The target was the LXG domain-containing protein from Pediococcus.

Target sequence: MRANIQTYAGTISKLTEILEQTGDQVDPFFQELKKWMQLGQVADLDQVKLAEIKNQFQLATDNYRSIEKELTEMQAPIKFIGKHQNLKHDYLRYIEECQKMVDTINPEAKKVNAEDFNASEKAQAEIMGQITKTLTRIMNMLLA

Starting minibinder sequence: FKRFLRYVFRGTFKAMANGDTDLLVEVLTEASRELGDPAAERAPRMTVDELMVELRRVTARIQ

Every structure and every effect on binding that follows was computed, not measured.

## Mutant 1: F13->I

Let's begin in the binder's first helix with F13->I. The phenylalanine lay against target residues I12, S13, T16, L135, I138, M139 and L142. From what the model said, the substitution likely diminished binding severely.

The mutant could not be placed reliably on the target. In this sequence, the ring was probably needed to span that largely nonpolar patch. The starting design remained the parent sequence.

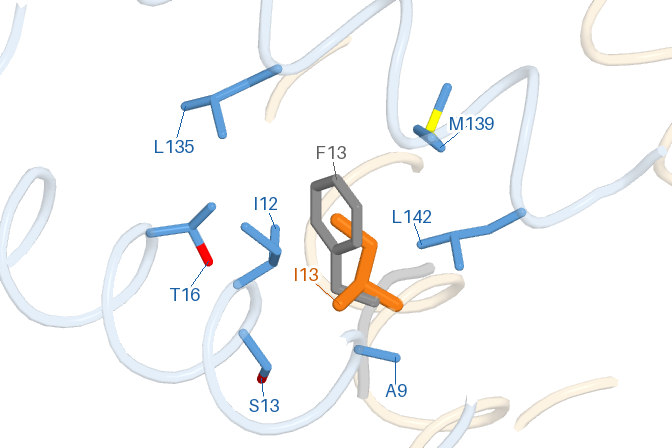
Binder F13->I, with the old side chain in gray, the new one in orange, and target residues including I12, M139 and L142 in blue. These views use one predicted model apiece and draw its polar contacts as dashes; the text counts only contacts that most of the models share.

## Mutant 2: F13->L

F13->L offered the same patch a leucine. This form of the binder was predicted to grip the target far less tightly.

Again, no dependable complex emerged, suggesting that hydrophobic character alone could not replace the ring here. F13 stayed.

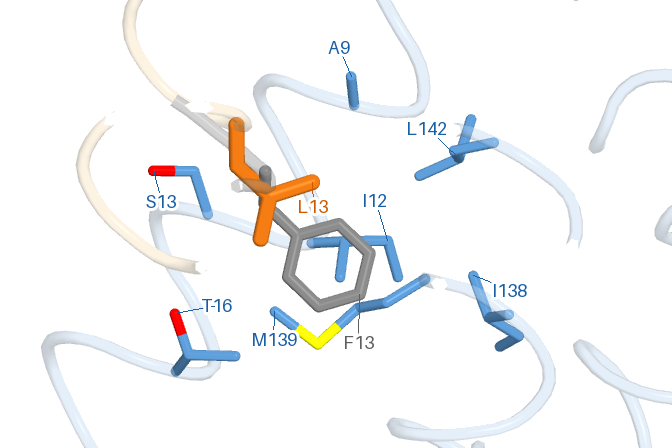
Binder F13->L near target I12, I138, M139 and L142.

## Mutant 3: R56->L

Over in helix 4, R56->L replaced an arginine that rested on the target's L143. Had the binder taken it on, the expected result would have been essentially no change in binding.

Leucine kept that contact and added the target's N140, so the positive charge seemed dispensable. The substitution was not carried forward.

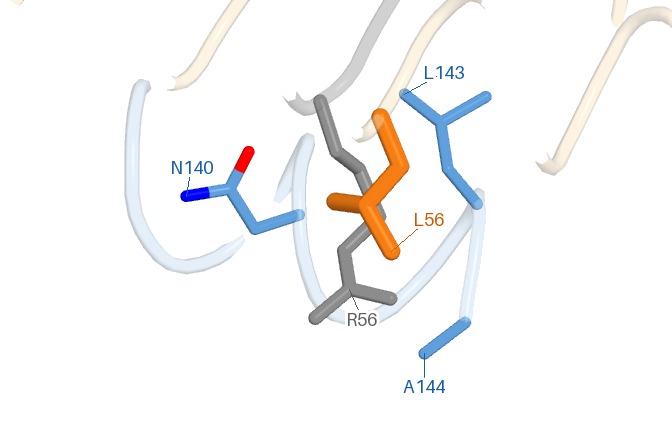
Binder R56->L beside target N140, L143 and A144.

## Mutant 4: R10->N

R10->N removed a helix 1 arginine that touched the target's E17 and formed a salt bridge with its E20. According to the model, this likely weakened binding.

The mutant's position was uncertain, but a short, neutral asparagine was presumably a poor partner for two glutamates. R10 stayed.

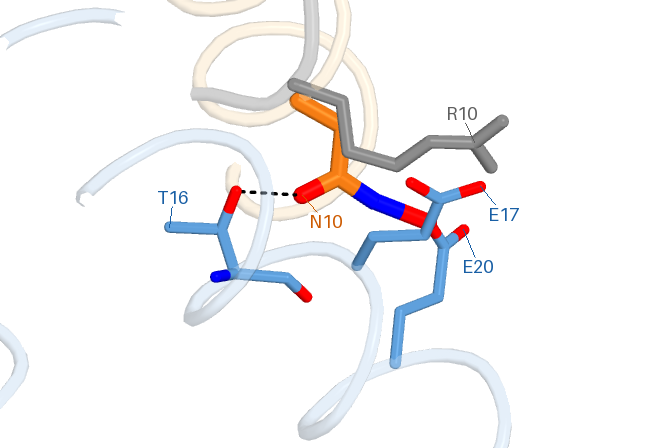
Binder R10->N with target T16, E17 and E20.

## Mutant 5: A17->L

Further along helix 1, A17->L enlarged an alanine that sat against the target's A9 and hydrogen-bonded through its backbone to the target's Q6. The leucine form was predicted to hold on far less tightly.

The model found no convincing arrangement. Leucine may have been too bulky for such a close backbone approach, and alanine was retained.

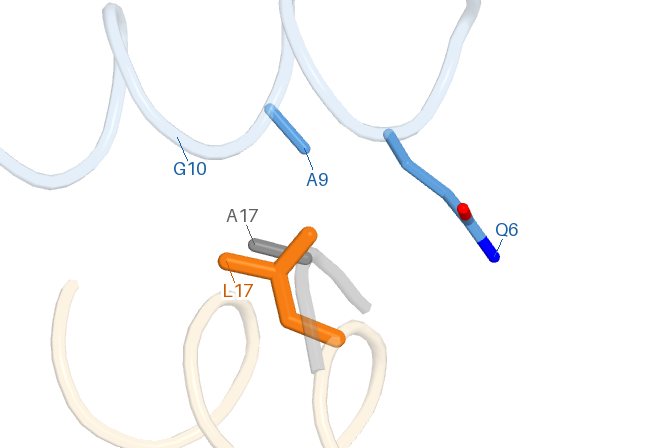
Binder A17->L near target Q6, A9 and G10.

## Mutant 6: F13->A

F13->A left just a methyl group where the ring had reached the target's I12, M139 and their neighbors. With this substitution, the computed result was a large loss of binding.

No trustworthy placement came out. Alanine probably left much of the patch uncovered, and the parent sequence stood.

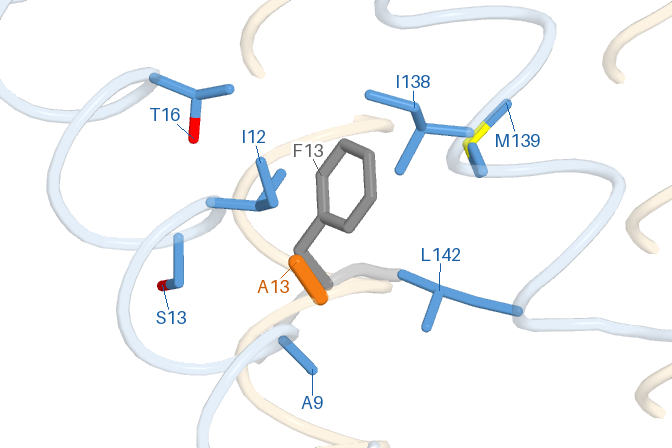
Binder F13->A facing target I12, S13, M139 and L142.

## Mutant 7: R56->Q

R56->Q put glutamine where the binder's arginine had met the target's L143. The model indicated that this likely diminished binding.

The new contacts could not be assigned with confidence. Perhaps leucine and arginine's long stem both supplied nonpolar surface that glutamine could not match. R56 stayed.

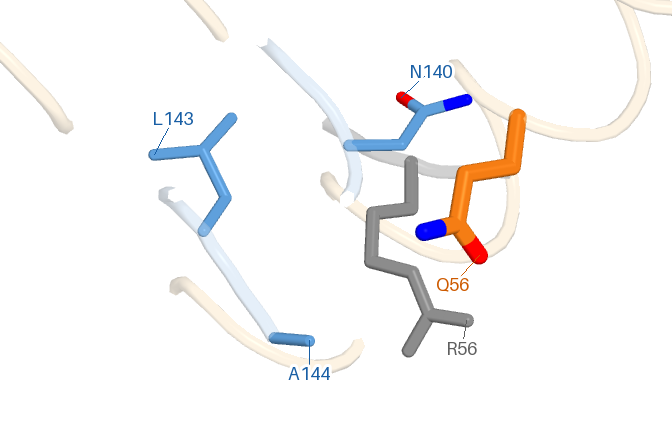
Binder R56->Q beside target N140, L143 and A144.

## Mutant 8: F9->I

Back in helix 1, F9->I replaced a ring that lay across the target's T132, L135, T136 and M139. The isoleucine form was predicted to grip the target far more tightly.

Isoleucine kept all of those partners except T132, and its neighbors adjusted. The target's T16 passed from binder F13 to R10, while F13 picked up the target's A9. Binder R6 lost its salt bridge to target D24 and its close packing against E20. The smaller side chain may have let the helix settle more comfortably. This mutant became the parent sequence.

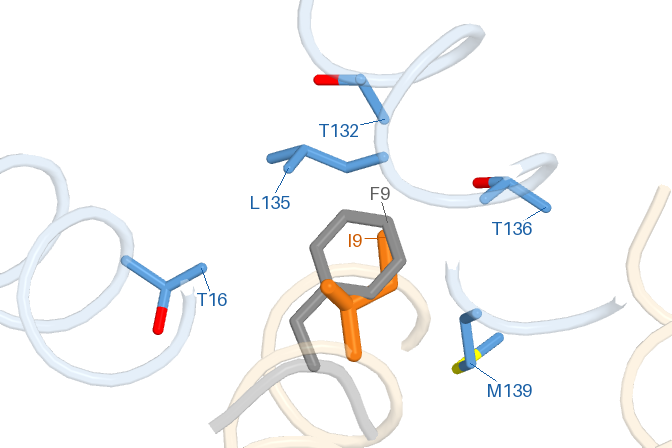
Binder F9->I with target T132, L135, T136 and M139.

## Mutant 9: T59->L

T59->L changed a helix 4 threonine that touched the target's M139. Had the binder adopted it, the expected result would have been weaker binding.

Leucine reached the target's T136 as well as M139, so the contacts did not explain the decline. T59 was kept.

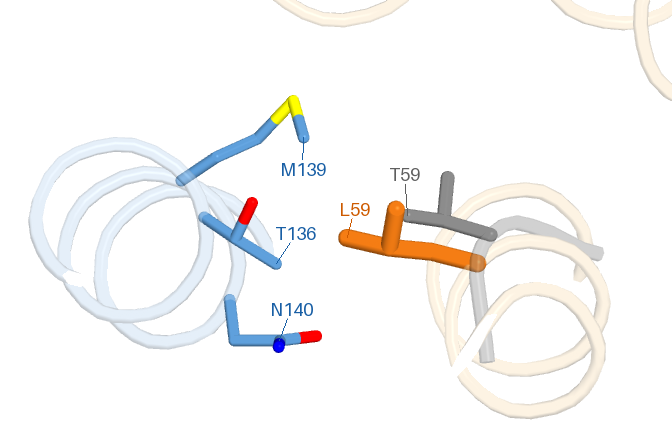
Binder T59->L near target T136, M139 and N140.

## Mutant 10: F13->I

F13->I then came up again, now alongside binder I9. Here the ring contacted the target's A9, I12, S13, I138, M139 and L142. From what the model said, the substitution likely enhanced binding.

Isoleucine retained target I12, S13, M139 and L142, and binder M16 gained a contact with target L143. Notice that only position 9 separated this mutant from the first. Positions 9 and 13 lay one helical turn apart, so I9 plausibly seated the helix in a way that suited a smaller residue at 13. Both isoleucines went forward.

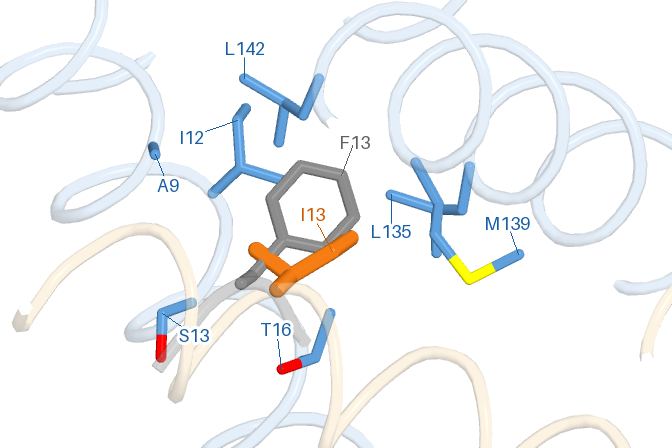
Binder F13->I among target I12, S13, M139 and L142.

## Mutant 11: A15->S

A15->S altered a helix 1 residue with no persistent target contact. The serine form was modelled as gripping less tightly.

Serine made no lasting contact either. Its lower preference for helices may have unsettled the binder, and alanine stayed.

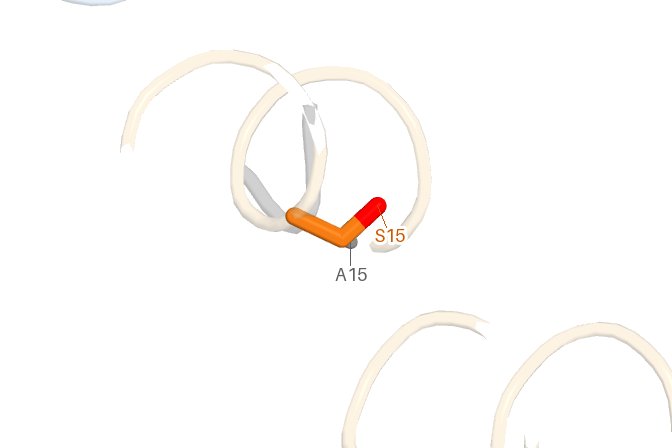
Binder A15->S, with no target residue close enough to show.

## Mutant 12: F4->L and S32->A

F4->L in helix 1 came together with S32->A in helix 2. Neither original residue consistently touched the target. With both substitutions, the predicted result was an improvement in binding.

The new residues also stayed off the interface, although the target's M139 now met binder V8 instead of I9. Better internal packing or helix stability might have been responsible, but neither substitution could be credited alone. Both entered the parent sequence.

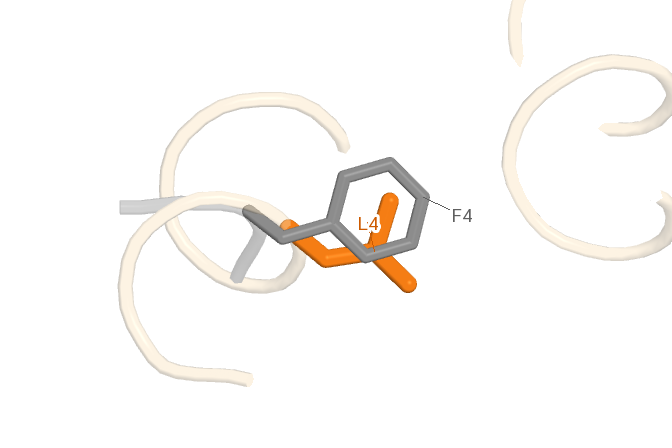
Binder F4->L, with no target residue near enough to draw.

## Mutant 13: A31->L

A31->L enlarged a helix 2 residue that lacked any regular target contact. By the model's account, it likely had no real effect on binding.

Leucine did not engage the target either, and the site apparently had room for it. The parent sequence was unchanged.

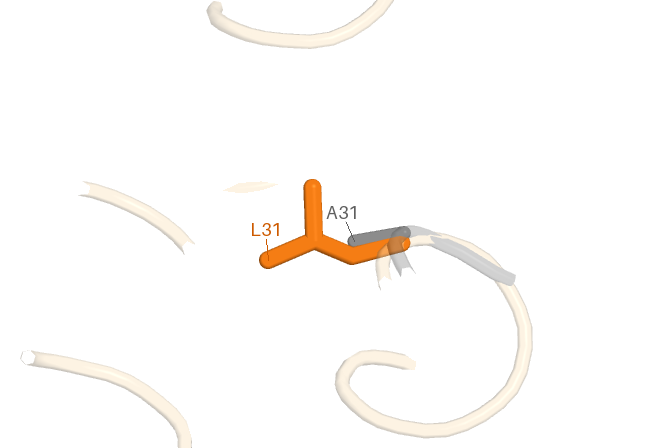
Binder A31->L, with no target residue in range.

## Mutant 14: N18->Q

N18->Q lengthened a helix 1 side chain that only grazed the target's Q6. The glutamine form was predicted to grip about as tightly.

It brushed Q6 just as lightly, suggesting that neither amide contributed much. N18 stayed.

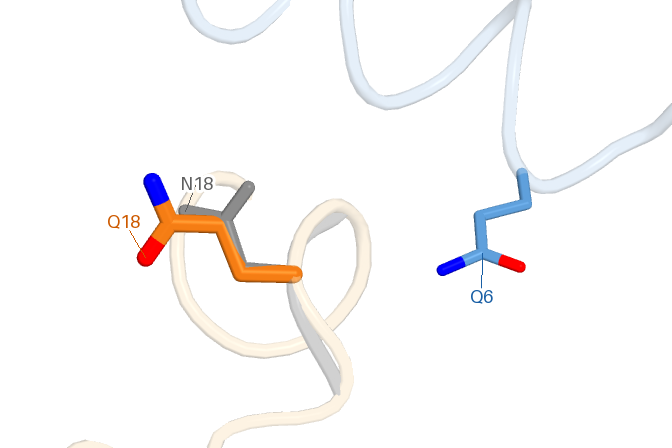
Binder N18->Q beside target Q6.

## Mutant 15: K14->R and L55->K

K14->R changed a helix 1 lysine that skimmed the target's S13 and E17, while L55->K replaced a helix 4 leucine resting on the target's L143. Had the binder taken on both, the expected result would have been a large loss of binding.

No reliable complex was obtained. A charge against nonpolar L143 was a plausible culprit, but neither substitution was tested alone. Both were dropped.

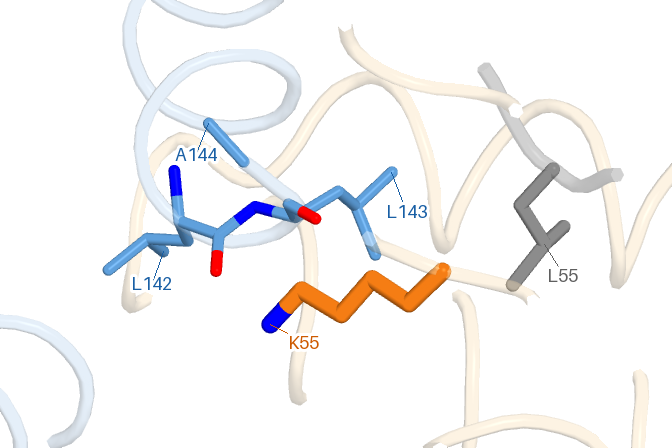
Binder L55->K, laid onto the parent sequence's pose, near target L142, L143 and A144.

## Mutant 16: L55->I

L55->I changed only the branching of the side chain facing the target's L143. The model suggested that this likely left binding much the same.

Isoleucine preserved the contact, presumably because it was similarly large and nonpolar. The parent sequence kept leucine.

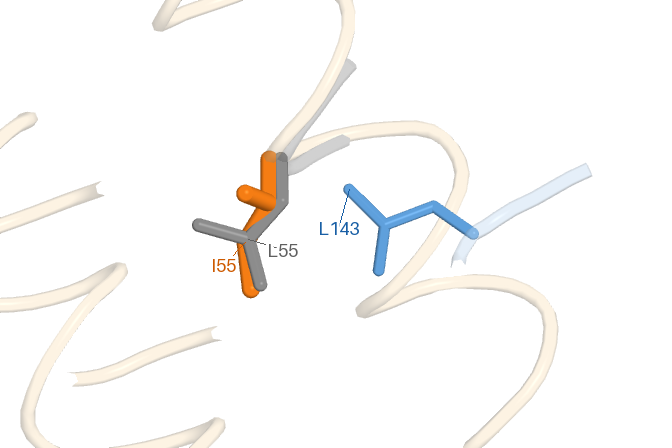
Binder L55->I with target L143.

## Mutant 17: K14->E and L55->A

K14->E reversed the charge beside the target's S13 and E17, and L55->A shortened the side chain on its L143. This form was predicted to grip far less tightly.

Binder E14 only brushed target S13, while A55 still reached L143. Binder I9, R56 and Q63 gained contacts with target M139, A144 and T136, respectively. However, binder R6 and R10 lost their salt bridges to target E20 and E17, and binder M16 left L143. Charge repulsion, thinner nonpolar packing or both could have been responsible. Neither substitution was kept.

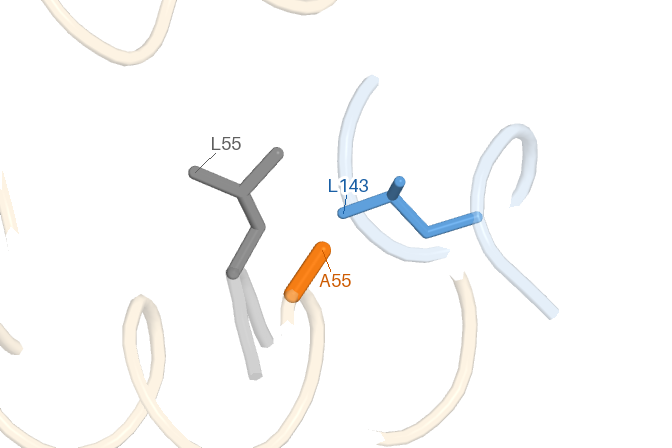
Binder L55->A with target L143.

## What the predictions favored

The best design overall was mutant 12, carrying F4->L, F9->I, F13->I and S32->A. It was predicted to bind far better than the start, with a confidently modelled interface.

Final sequence: FKRLLRYVIRGTIKAMANGDTDLLVEVLTEAARELGDPAAERAPRMTVDELMVELRRVTARIQ

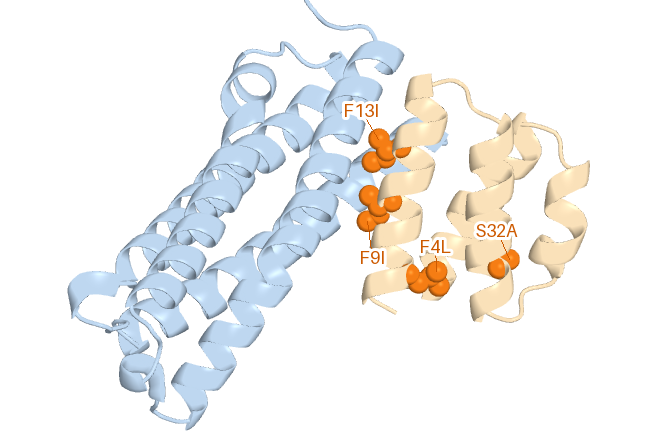
The whole final complex, with the target in pale blue, the binder in pale orange, and side chains that differ from the start as orange spheres.

So what did this target want? The predictions favored a largely nonpolar face on binder helix 1, where V8, I9, T12, I13 and M16 covered the target's I12, T136, M139, L142 and L143. Isoleucine was preferred to phenylalanine at binder position 9, and at 13 only once I9 was present. Alongside that face, binder R6 and R10 paired with target E20 and E17, and a small A17 fitted against target Q6 and A9.

From binder helix 4, M52, L55 and R56 gathered around target L143, while T59 met target M139. Leucine or isoleucine served at 55, and arginine or leucine at 56.

The predictions argued against asparagine at binder position 10, serine at 15, leucine at 17 or 59, and glutamine at 56. They also favored keeping lysine at 14 together with a sizeable nonpolar side chain at 55, although the losses there came only from paired substitutions.